Mutations in a minibinder designed against an HPr family phosphocarrier protein

The binder covered a patch of an HPr family phosphocarrier protein formed by two helical segments and the loops leading into them. Exposed leucines gave this surface a hydrophobic center, and polar and charged side chains lined its edges. All structures and binding changes described here were predictions of a computational model, and none was observed experimentally.

Target sequence: MSSPEPVAVEVVVEHEHGLHLRPAARFVRLAARYGALVEVENVTRGTGRRANARSLLEVTALGVDGGHVVRLTGSGPEAATAVDALAALIRSGFAEPGER

Starting binder, 74 residues: SRMEGIKIMLPVIKKWLAKNLPGTLKQLDDFLAVVGAEAKSGVLSADDAEKEVYDVLMMLPPEVMAREAAEANQ

Computed backbone of the complex, before any changes:
Amino acid sequence: MSSPEPVAVEVVVEHEHGLHLRPAARFVRLAARYGALVEVENVTRGTGRRANARSLLEVTALGVDGGHVVRLTGSGPEAATAVDALAALIRSGFAEPGER
Amino acid sequence: SRMEGIKIMLPVIKKWLAKNLPGTLKQLDDFLAVVGAEAKSGVLSADDAEKEVYDVLMMLPPEVMAREAAEANQ
């Protein structure tokens, strides 16, 4: 193989506020820890819009409500690790250690 | 202070969002209401509430915030 393949995961955002401002800020901060490009797409709305996971503006603009399915697509050196970490954050309901 | 930064940034960010991303403006208003209620009820300290609002505002619209940050770093 001449290049690494992108990584993709679909996950349901069950949090009642979806990926709105507060959960989105936690998501974006986590994404910034990795050296991969991760893009987010709202599969449920089906607009085809992709947000850079490091951009709070772009992520909130996706309009991800509770129960929506998002697709995370990672490329670059830490792609699998980044996508797995972000998916885990979503599945936990955006829980952070020590919850404040 | 973070409260002074909030007072400067918030009107500018709200004006920009109202024009460009009204859905995100609604999310911001909802966020501010929730954090305010948590501070009033004691669930969140006043200092923690200020920090969370400030940090979120610093992550929002890069054009306006980048210009303000560059001027502050002179």

The binder's second helix placed T24, Q27, L28 and F31 against target residues H20, L21, R22 and T60. From its third helix, V56, M59, L60 and P61 covered target L21, A25, V28, L56 and L57, while W16 reached target L57 from the first helix. Binder E38 and E52 formed salt bridges with target R22. Every mutation below was in the binder, and each candidate was built from the best design so far and compared with it.

The first candidate, M65R, replaced a third-helix methionine that had no steady contact with the target. The mutation was computed to be favorable and was carried forward. R65 made no steady contact either, although binder M59 now packed against target R29. Arginine suits an exposed helical position, but the contacts offered no direct explanation for the gain.

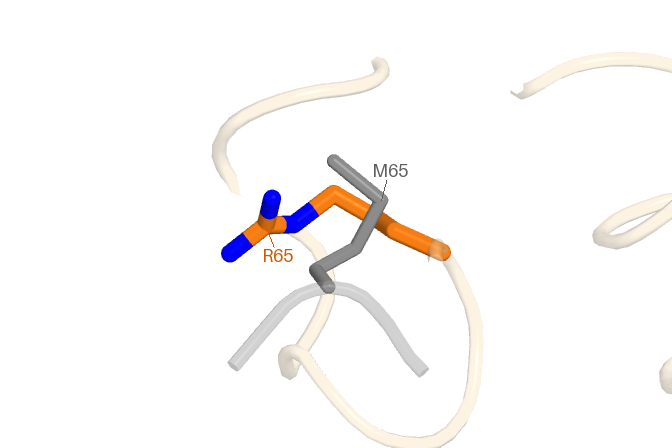
M65R, with the old side chain in gray and the new one in orange; target residues, blue in these close-ups, are too distant to be drawn here. Only one of the repeated predictions is pictured each time, with dashes for its possible hydrogen bonds; the text goes by what most predictions agree on, which may be fewer bonds.

Q27N/L60D shortened a glutamine that lay against target H20 and T60 and hydrogen-bonded to the backbone of target L21 and T60. It also put a charge in place of a leucine resting on target L56 and L57. This candidate scored far below the best design so far, and the model could not place it with confidence. Asparagine may have fallen short of the backbone, and aspartate is costly to bury against leucines, but the two effects could not be separated.

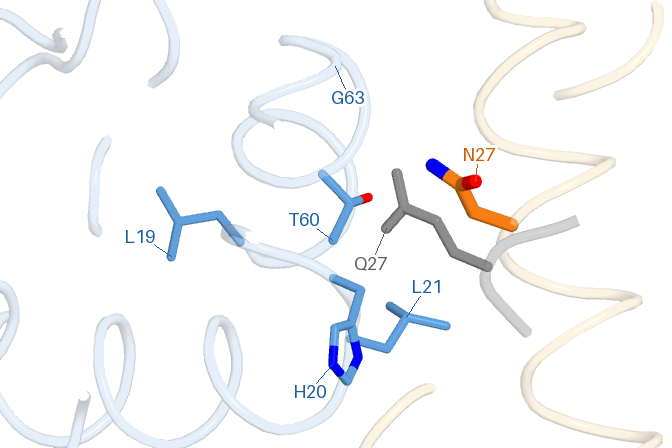
Q27N beside target L19, H20, L21, T60 and G63.

Q27R/L28M changed the same glutamine along with its neighbor, which packed on target L21. The pair was predicted to be very harmful. M28 still touched that leucine, and R27 lay against target H20 and formed a salt bridge with target D65. However, the glutamine's backbone hydrogen bonds were gone, as was the bond from binder T24 to target T60. The new charge pair apparently could not make up for these losses.

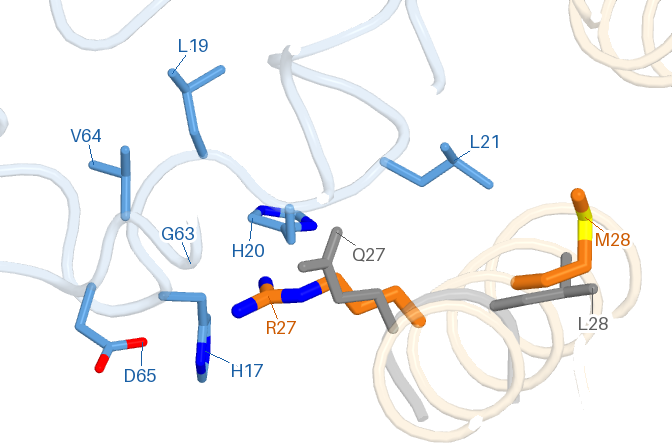
Q27R/L28M with target H17, L19, H20, L21, G63, V64 and D65.

In L28S/F31I, both original side chains had packed on target L21, and F31 had also touched target R22. The change was expected to hurt severely, and no reliable binding arrangement emerged. A small polar serine and a shorter, branched isoleucine probably left the target leucine poorly covered.

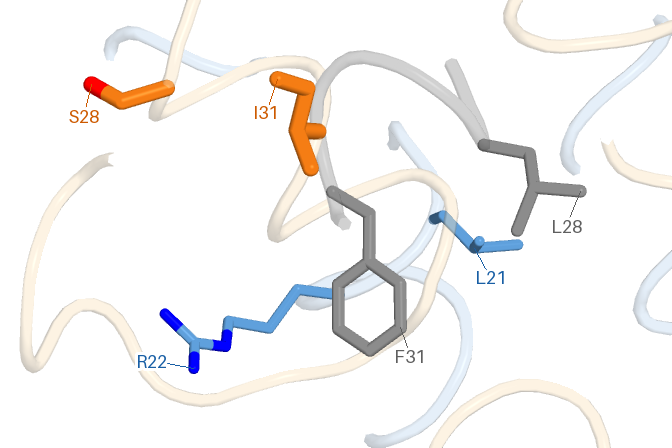
L28S/F31I, overlaid on the earlier design's pose, near target L21 and R22.

A39G removed a methyl group from a second-helix residue with no steady target contact. It was computed to be strongly unfavorable, leaving the binder's position uncertain. No lost side-chain contact accounted for this. Glycine tends to destabilize helices, so it may have loosened the segment that presented neighboring E38.

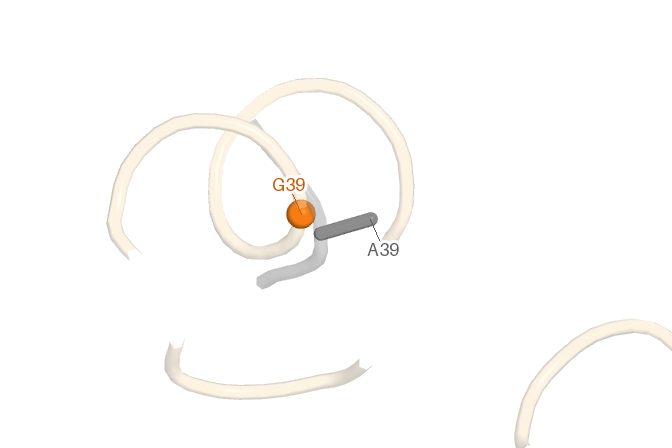
A39G, overlaid on the earlier design's pose, with no target residue close enough to be drawn.

W16E/L17V altered the first helix, where W16 rested on target L57 and L17 only grazed it. This candidate also scored far below the best design so far. Neither new residue held a contact, and packing was lost between binder L21 and target A61 and between binder M59 and target R29. Removing hydrophobic bulk may have disturbed the binder's own helix packing as well as its cover of target L57.

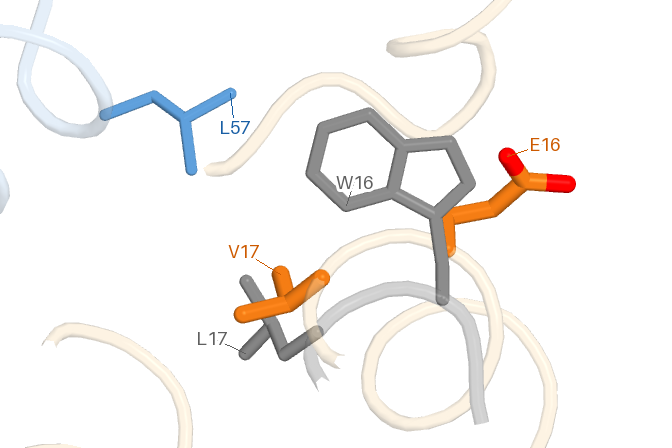
W16E/L17V near target L57.

T24V/E38Y replaced a threonine hydrogen-bonded to target T60 and a glutamate paired with target R22. The combination was predicted to be highly harmful, and the model did not settle on a convincing complex. Valine has no hydroxyl and tyrosine no negative charge, so either mutation could have been responsible on this evidence alone.

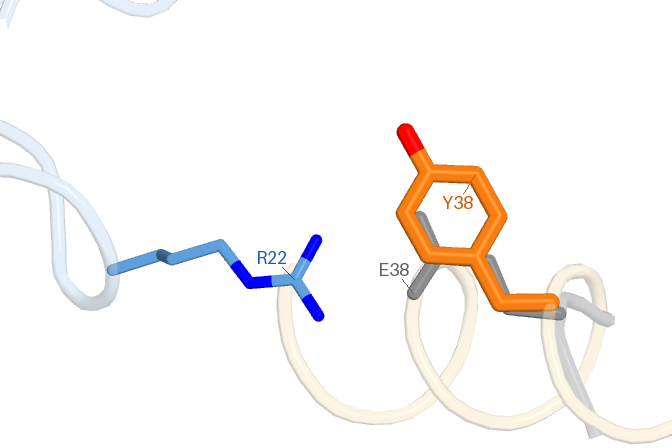
E38Y, overlaid on the earlier design's pose, beside target R22.

L44I/E52V changed a loop leucine that brushed target R22 and the third-helix glutamate that formed a salt bridge with it. These mutations were expected to hurt greatly, and the binder again lacked a dependable position. Loss of the charge pair was a plausible cause, though the loop mutation may have contributed.

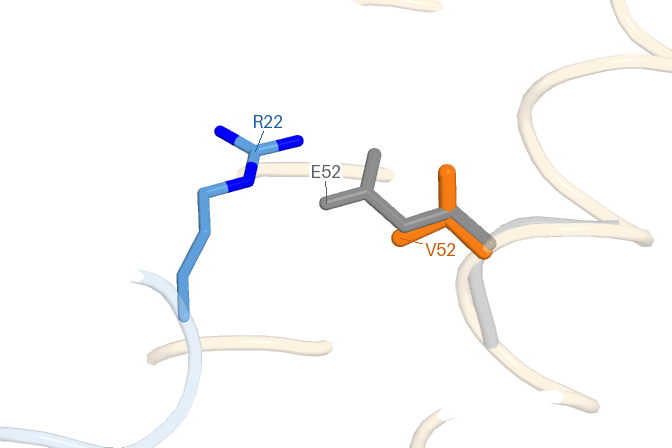
E52V, overlaid on the earlier design's pose, beside target R22.

Q27Y/E38Y put tyrosines in place of the glutamine bonded to the target backbone and one of the acidic partners of target R22. The result was computed to be very unfavorable, with no trustworthy placement on the target. A bulky ring could hardly reproduce the hydrogen bonding of the glutamine amide, and the charge at position 38 was removed at the same time.

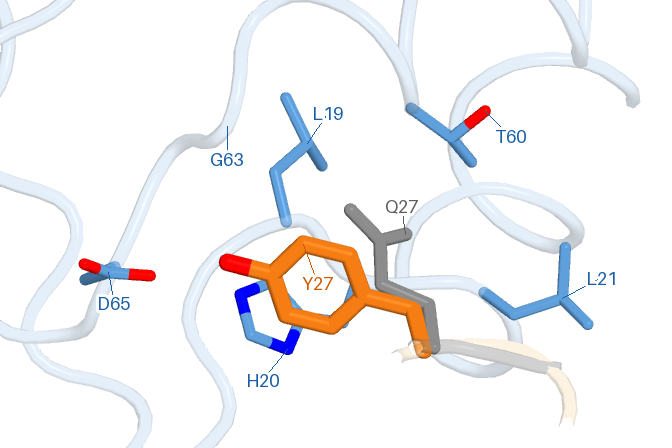
Q27Y, overlaid on the earlier design's pose, among target L19, H20, L21, T60, G63 and D65.

P62T replaced a third-helix proline that had no steady target contact. It scored below the best design so far, which remained the M65R variant. T62 did not engage the target, and binder M59 lost its packing on target R29. The effect was presumably indirect, perhaps through a change in local backbone shape.

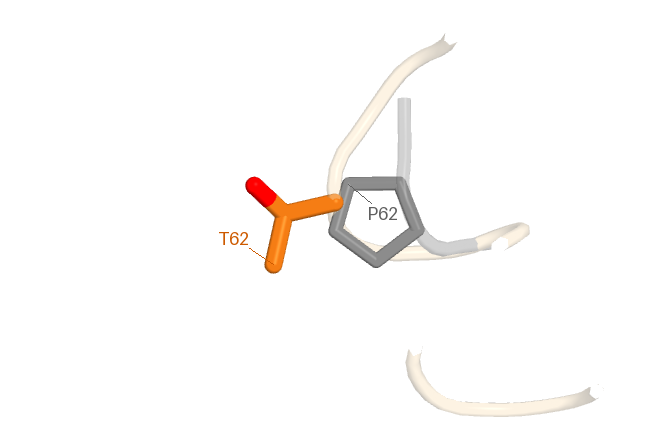
P62T, with no target residue close enough to be drawn.

P61Y/P62T combined the same mutation with replacement of the adjacent proline, which packed on target L57. Together they were predicted to be helpful, and both were carried forward alongside M65R. Neither new side chain steadily touched the target. Instead, binder E63 gained a hydrogen bond to target S55, binder L60 reached target L21, and binder T24 added packing on target T60. Replacing both prolines may have let the helix settle differently against the surface. Because P62T alone had scored lower, P61Y appeared to make the difference, although it was not tested without T62.

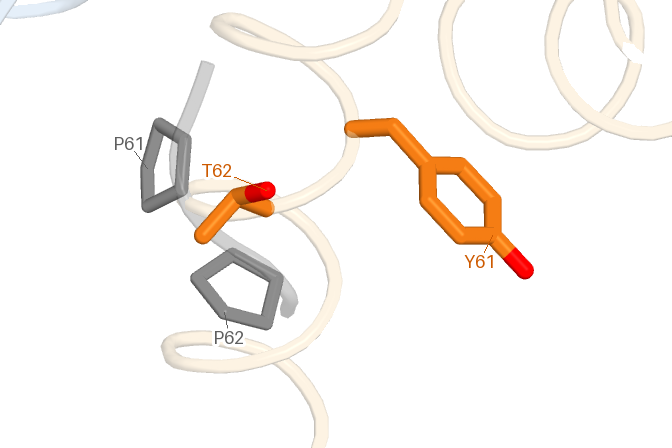
P61Y/P62T, with the old binder overlaid on the new pose and no target residue close enough to be drawn.

T24V was then tried alone, at a threonine that now both packed on target T60 and hydrogen-bonded to it. The mutation was predicted to be harmless but offered no clear gain, and was not kept. V24 packed on target T60 and A61, binder L60 regained target L57, and binder M59 lost target V28. Nonpolar contact from a similarly shaped side chain seemed to compensate for the hydrogen bond. This cast suspicion on E38Y in the earlier T24V/E38Y candidate, though the background had since changed.

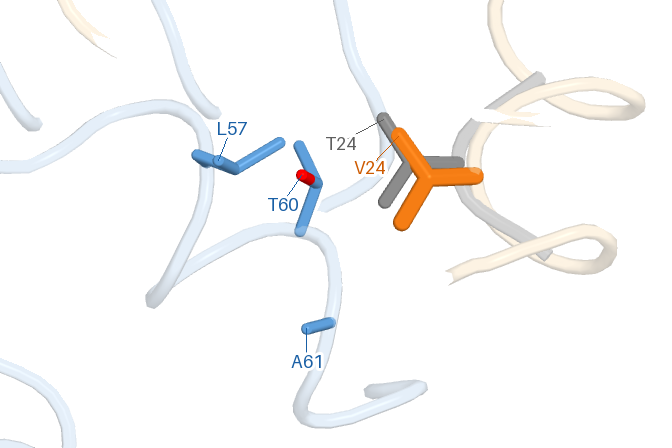
T24V against target L57, T60 and A61.

F31K/E52D exchanged the ring lying on target L21 and R22 for a lysine and shortened a glutamate paired with target R22. It scored far below the best design so far, and the binder shifted on the surface. K31 lay against target H20 and L21, while D52 still touched target R22 but formed its salt bridge with target R100. Other new contacts appeared, but binder L21 left target L57 and A61, and binder T24 lost its hydrogen bond. A positive charge near the arginine and a shorter acid could each have promoted the shift.

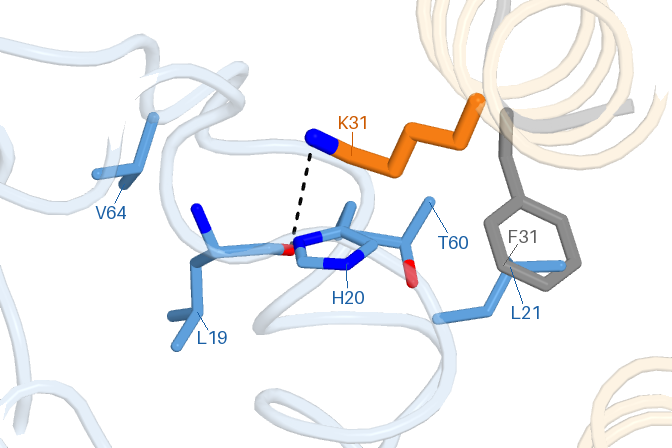
F31K, with the old binder overlaid on the new pose, near target L19, H20, L21, T60 and V64.

L21I/D55A changed the binder's own L21, a loop residue packed on target L57 and A61, and an aspartate that only skimmed target R29. The pair was computed to be essentially neutral and was not adopted. I21 kept the same partners, A55 remained marginal, and binder V64 gained contact with target L57. The loop site evidently accepted another aliphatic side chain, and the aspartate seemed to contribute little.

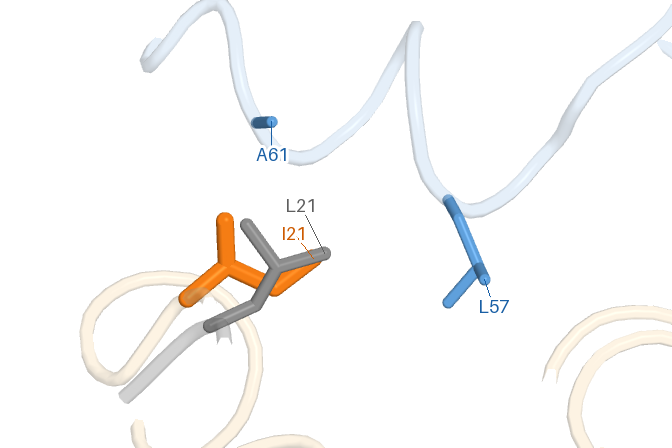
L21I against target L57 and A61.

R67Y replaced a third-helix arginine that lay on target L57 and formed a salt bridge with target E58. It was expected neither to help nor to hurt, so the arginine stayed. Y67 preserved the packing without the charge pair, suggesting that this salt bridge was dispensable.

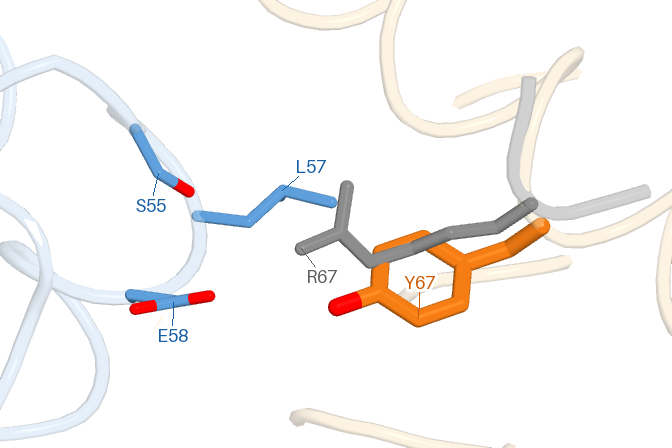
R67Y near target S55, L57 and E58.

F31D isolated the phenylalanine that covered target L21 and R22. The mutation was predicted to be severely harmful. D31 hydrogen-bonded to the backbone of both residues and touched the arginine, as binder V35 now also did. However, packing from position 31 onto target L21 disappeared, and binder Q27 lost its bond to that leucine's backbone and its packing on target T60. The aspartate probably competed with Q27 while leaving a hydrophobic surface uncovered.

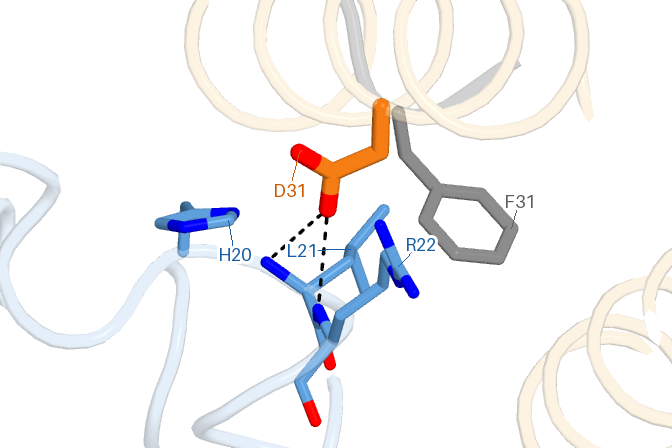
F31D beside target H20, L21 and R22.

W16Y/E38D made conservative changes to the tryptophan on target L57 and a glutamate paired with target R22. This candidate scored about level with the best design so far and did not replace it. D38 maintained the salt bridge, suggesting that charge mattered more than length there. Y16 had no steady target contact, and binder L60 picked up target L57. Binder L21 lost target A61 and binder R67 lost its salt bridge, apparently at little net cost.

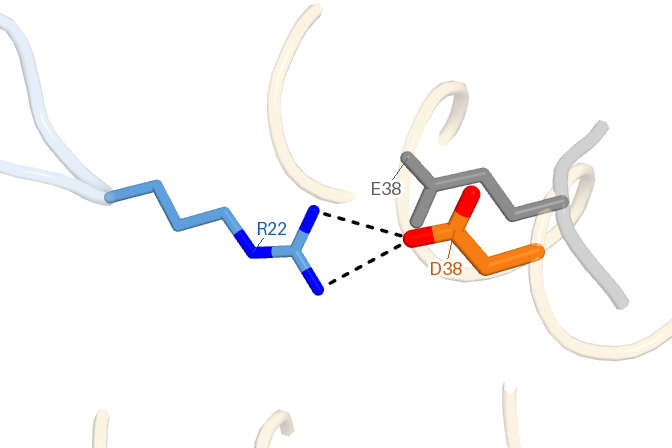
E38D beside target R22.

L28R/E38I introduced a charge at a leucine packed on target L21 and removed the charge facing target R22. It was computed to be strongly unfavorable, and the binding position moved. R28 still touched target L21, but I38 made no steady contact. Although binder L60 reached target L57, binder L21 lost it, and binder T24 separated from target T60. Both an arginine in the hydrophobic center and the missing salt bridge were plausible causes.

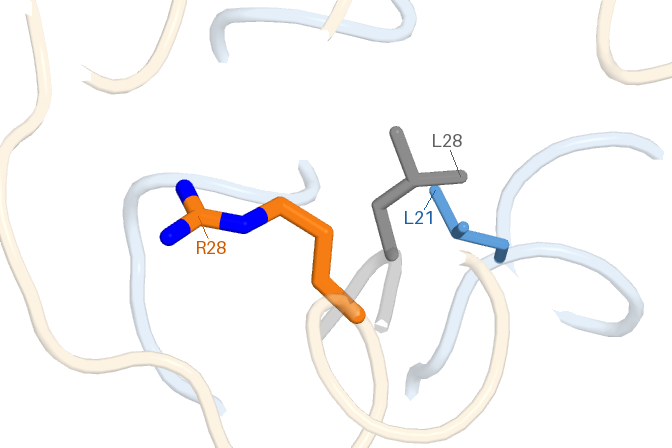
L28R, with the old binder overlaid on the new pose, beside target L21.

L60I/R67L changed the leucine now lying on target L21 and L56 and the arginine contacting target L57 and E58. The pair was predicted to be harmless, without benefit, and was not retained. I60 kept both partners, whereas the leucine at position 67 only grazed target L57. Position 60 thus seemed to tolerate another hydrophobic shape, and position 67 again appeared undemanding.

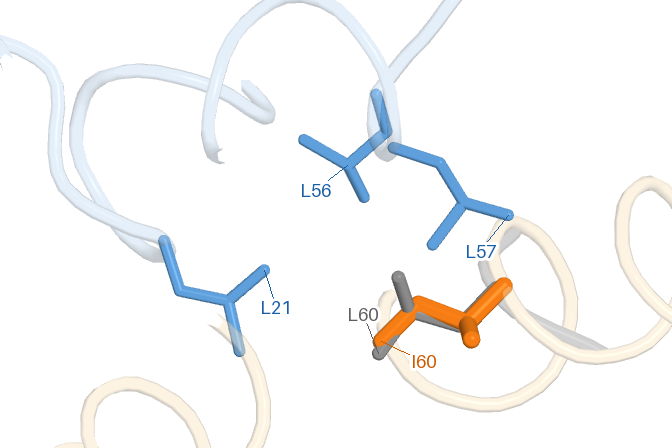
L60I among target L21, L56 and L57.

The best design overall was P61Y/P62T/M65R, which scored far above the starting binder and had a confidently predicted interface. None of its mutated side chains steadily touched the target, so the computed gain probably came from repositioning other residues. Notably, binder E63 lay against target S55, L56 and L57 and hydrogen-bonded to S55 and the backbone of L56.

Final binder: SRMEGIKIMLPVIKKWLAKNLPGTLKQLDDFLAVVGAEAKSGVLSADDAEKEVYDVLMMLYTEVRAREAAEANQ

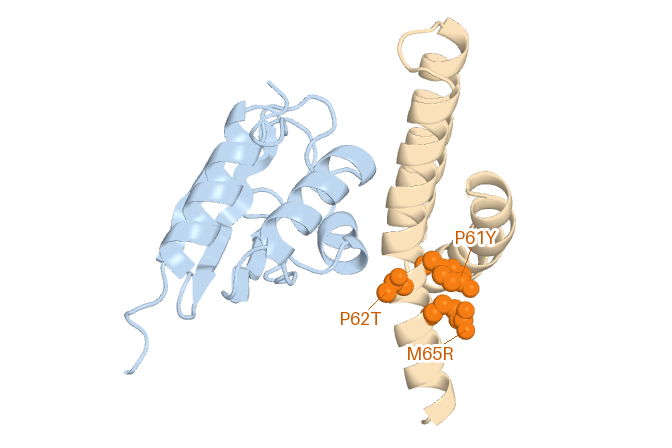
The final complex, with the target in pale blue, the binder in pale orange and side chains that differ from the start as orange spheres.

For this target, the predictions favored hydrophobic cover of L21, L56 and L57, supplied by binder positions 21, 28, 31, 56, 59 and 60. Phenylalanine at 31 had the most direct support, while isoleucine was accepted at 21 and 60. Around that center, they favored glutamine at binder position 27 to bond with the target backbone, threonine or valine at 24 against target T60, and the retained E63 beside target S55. Target R22 was best met by acidic residues, glutamate or aspartate at binder position 38 and glutamate at 52, although changes at these positions were always tested with another mutation. Binder position 67 was permissive, and an aromatic residue appeared sufficient at 16. The predictions argued against charged or small polar residues in the hydrophobic center, glycine at binder position 39, and new polar contacts gained at the expense of those made by Q27.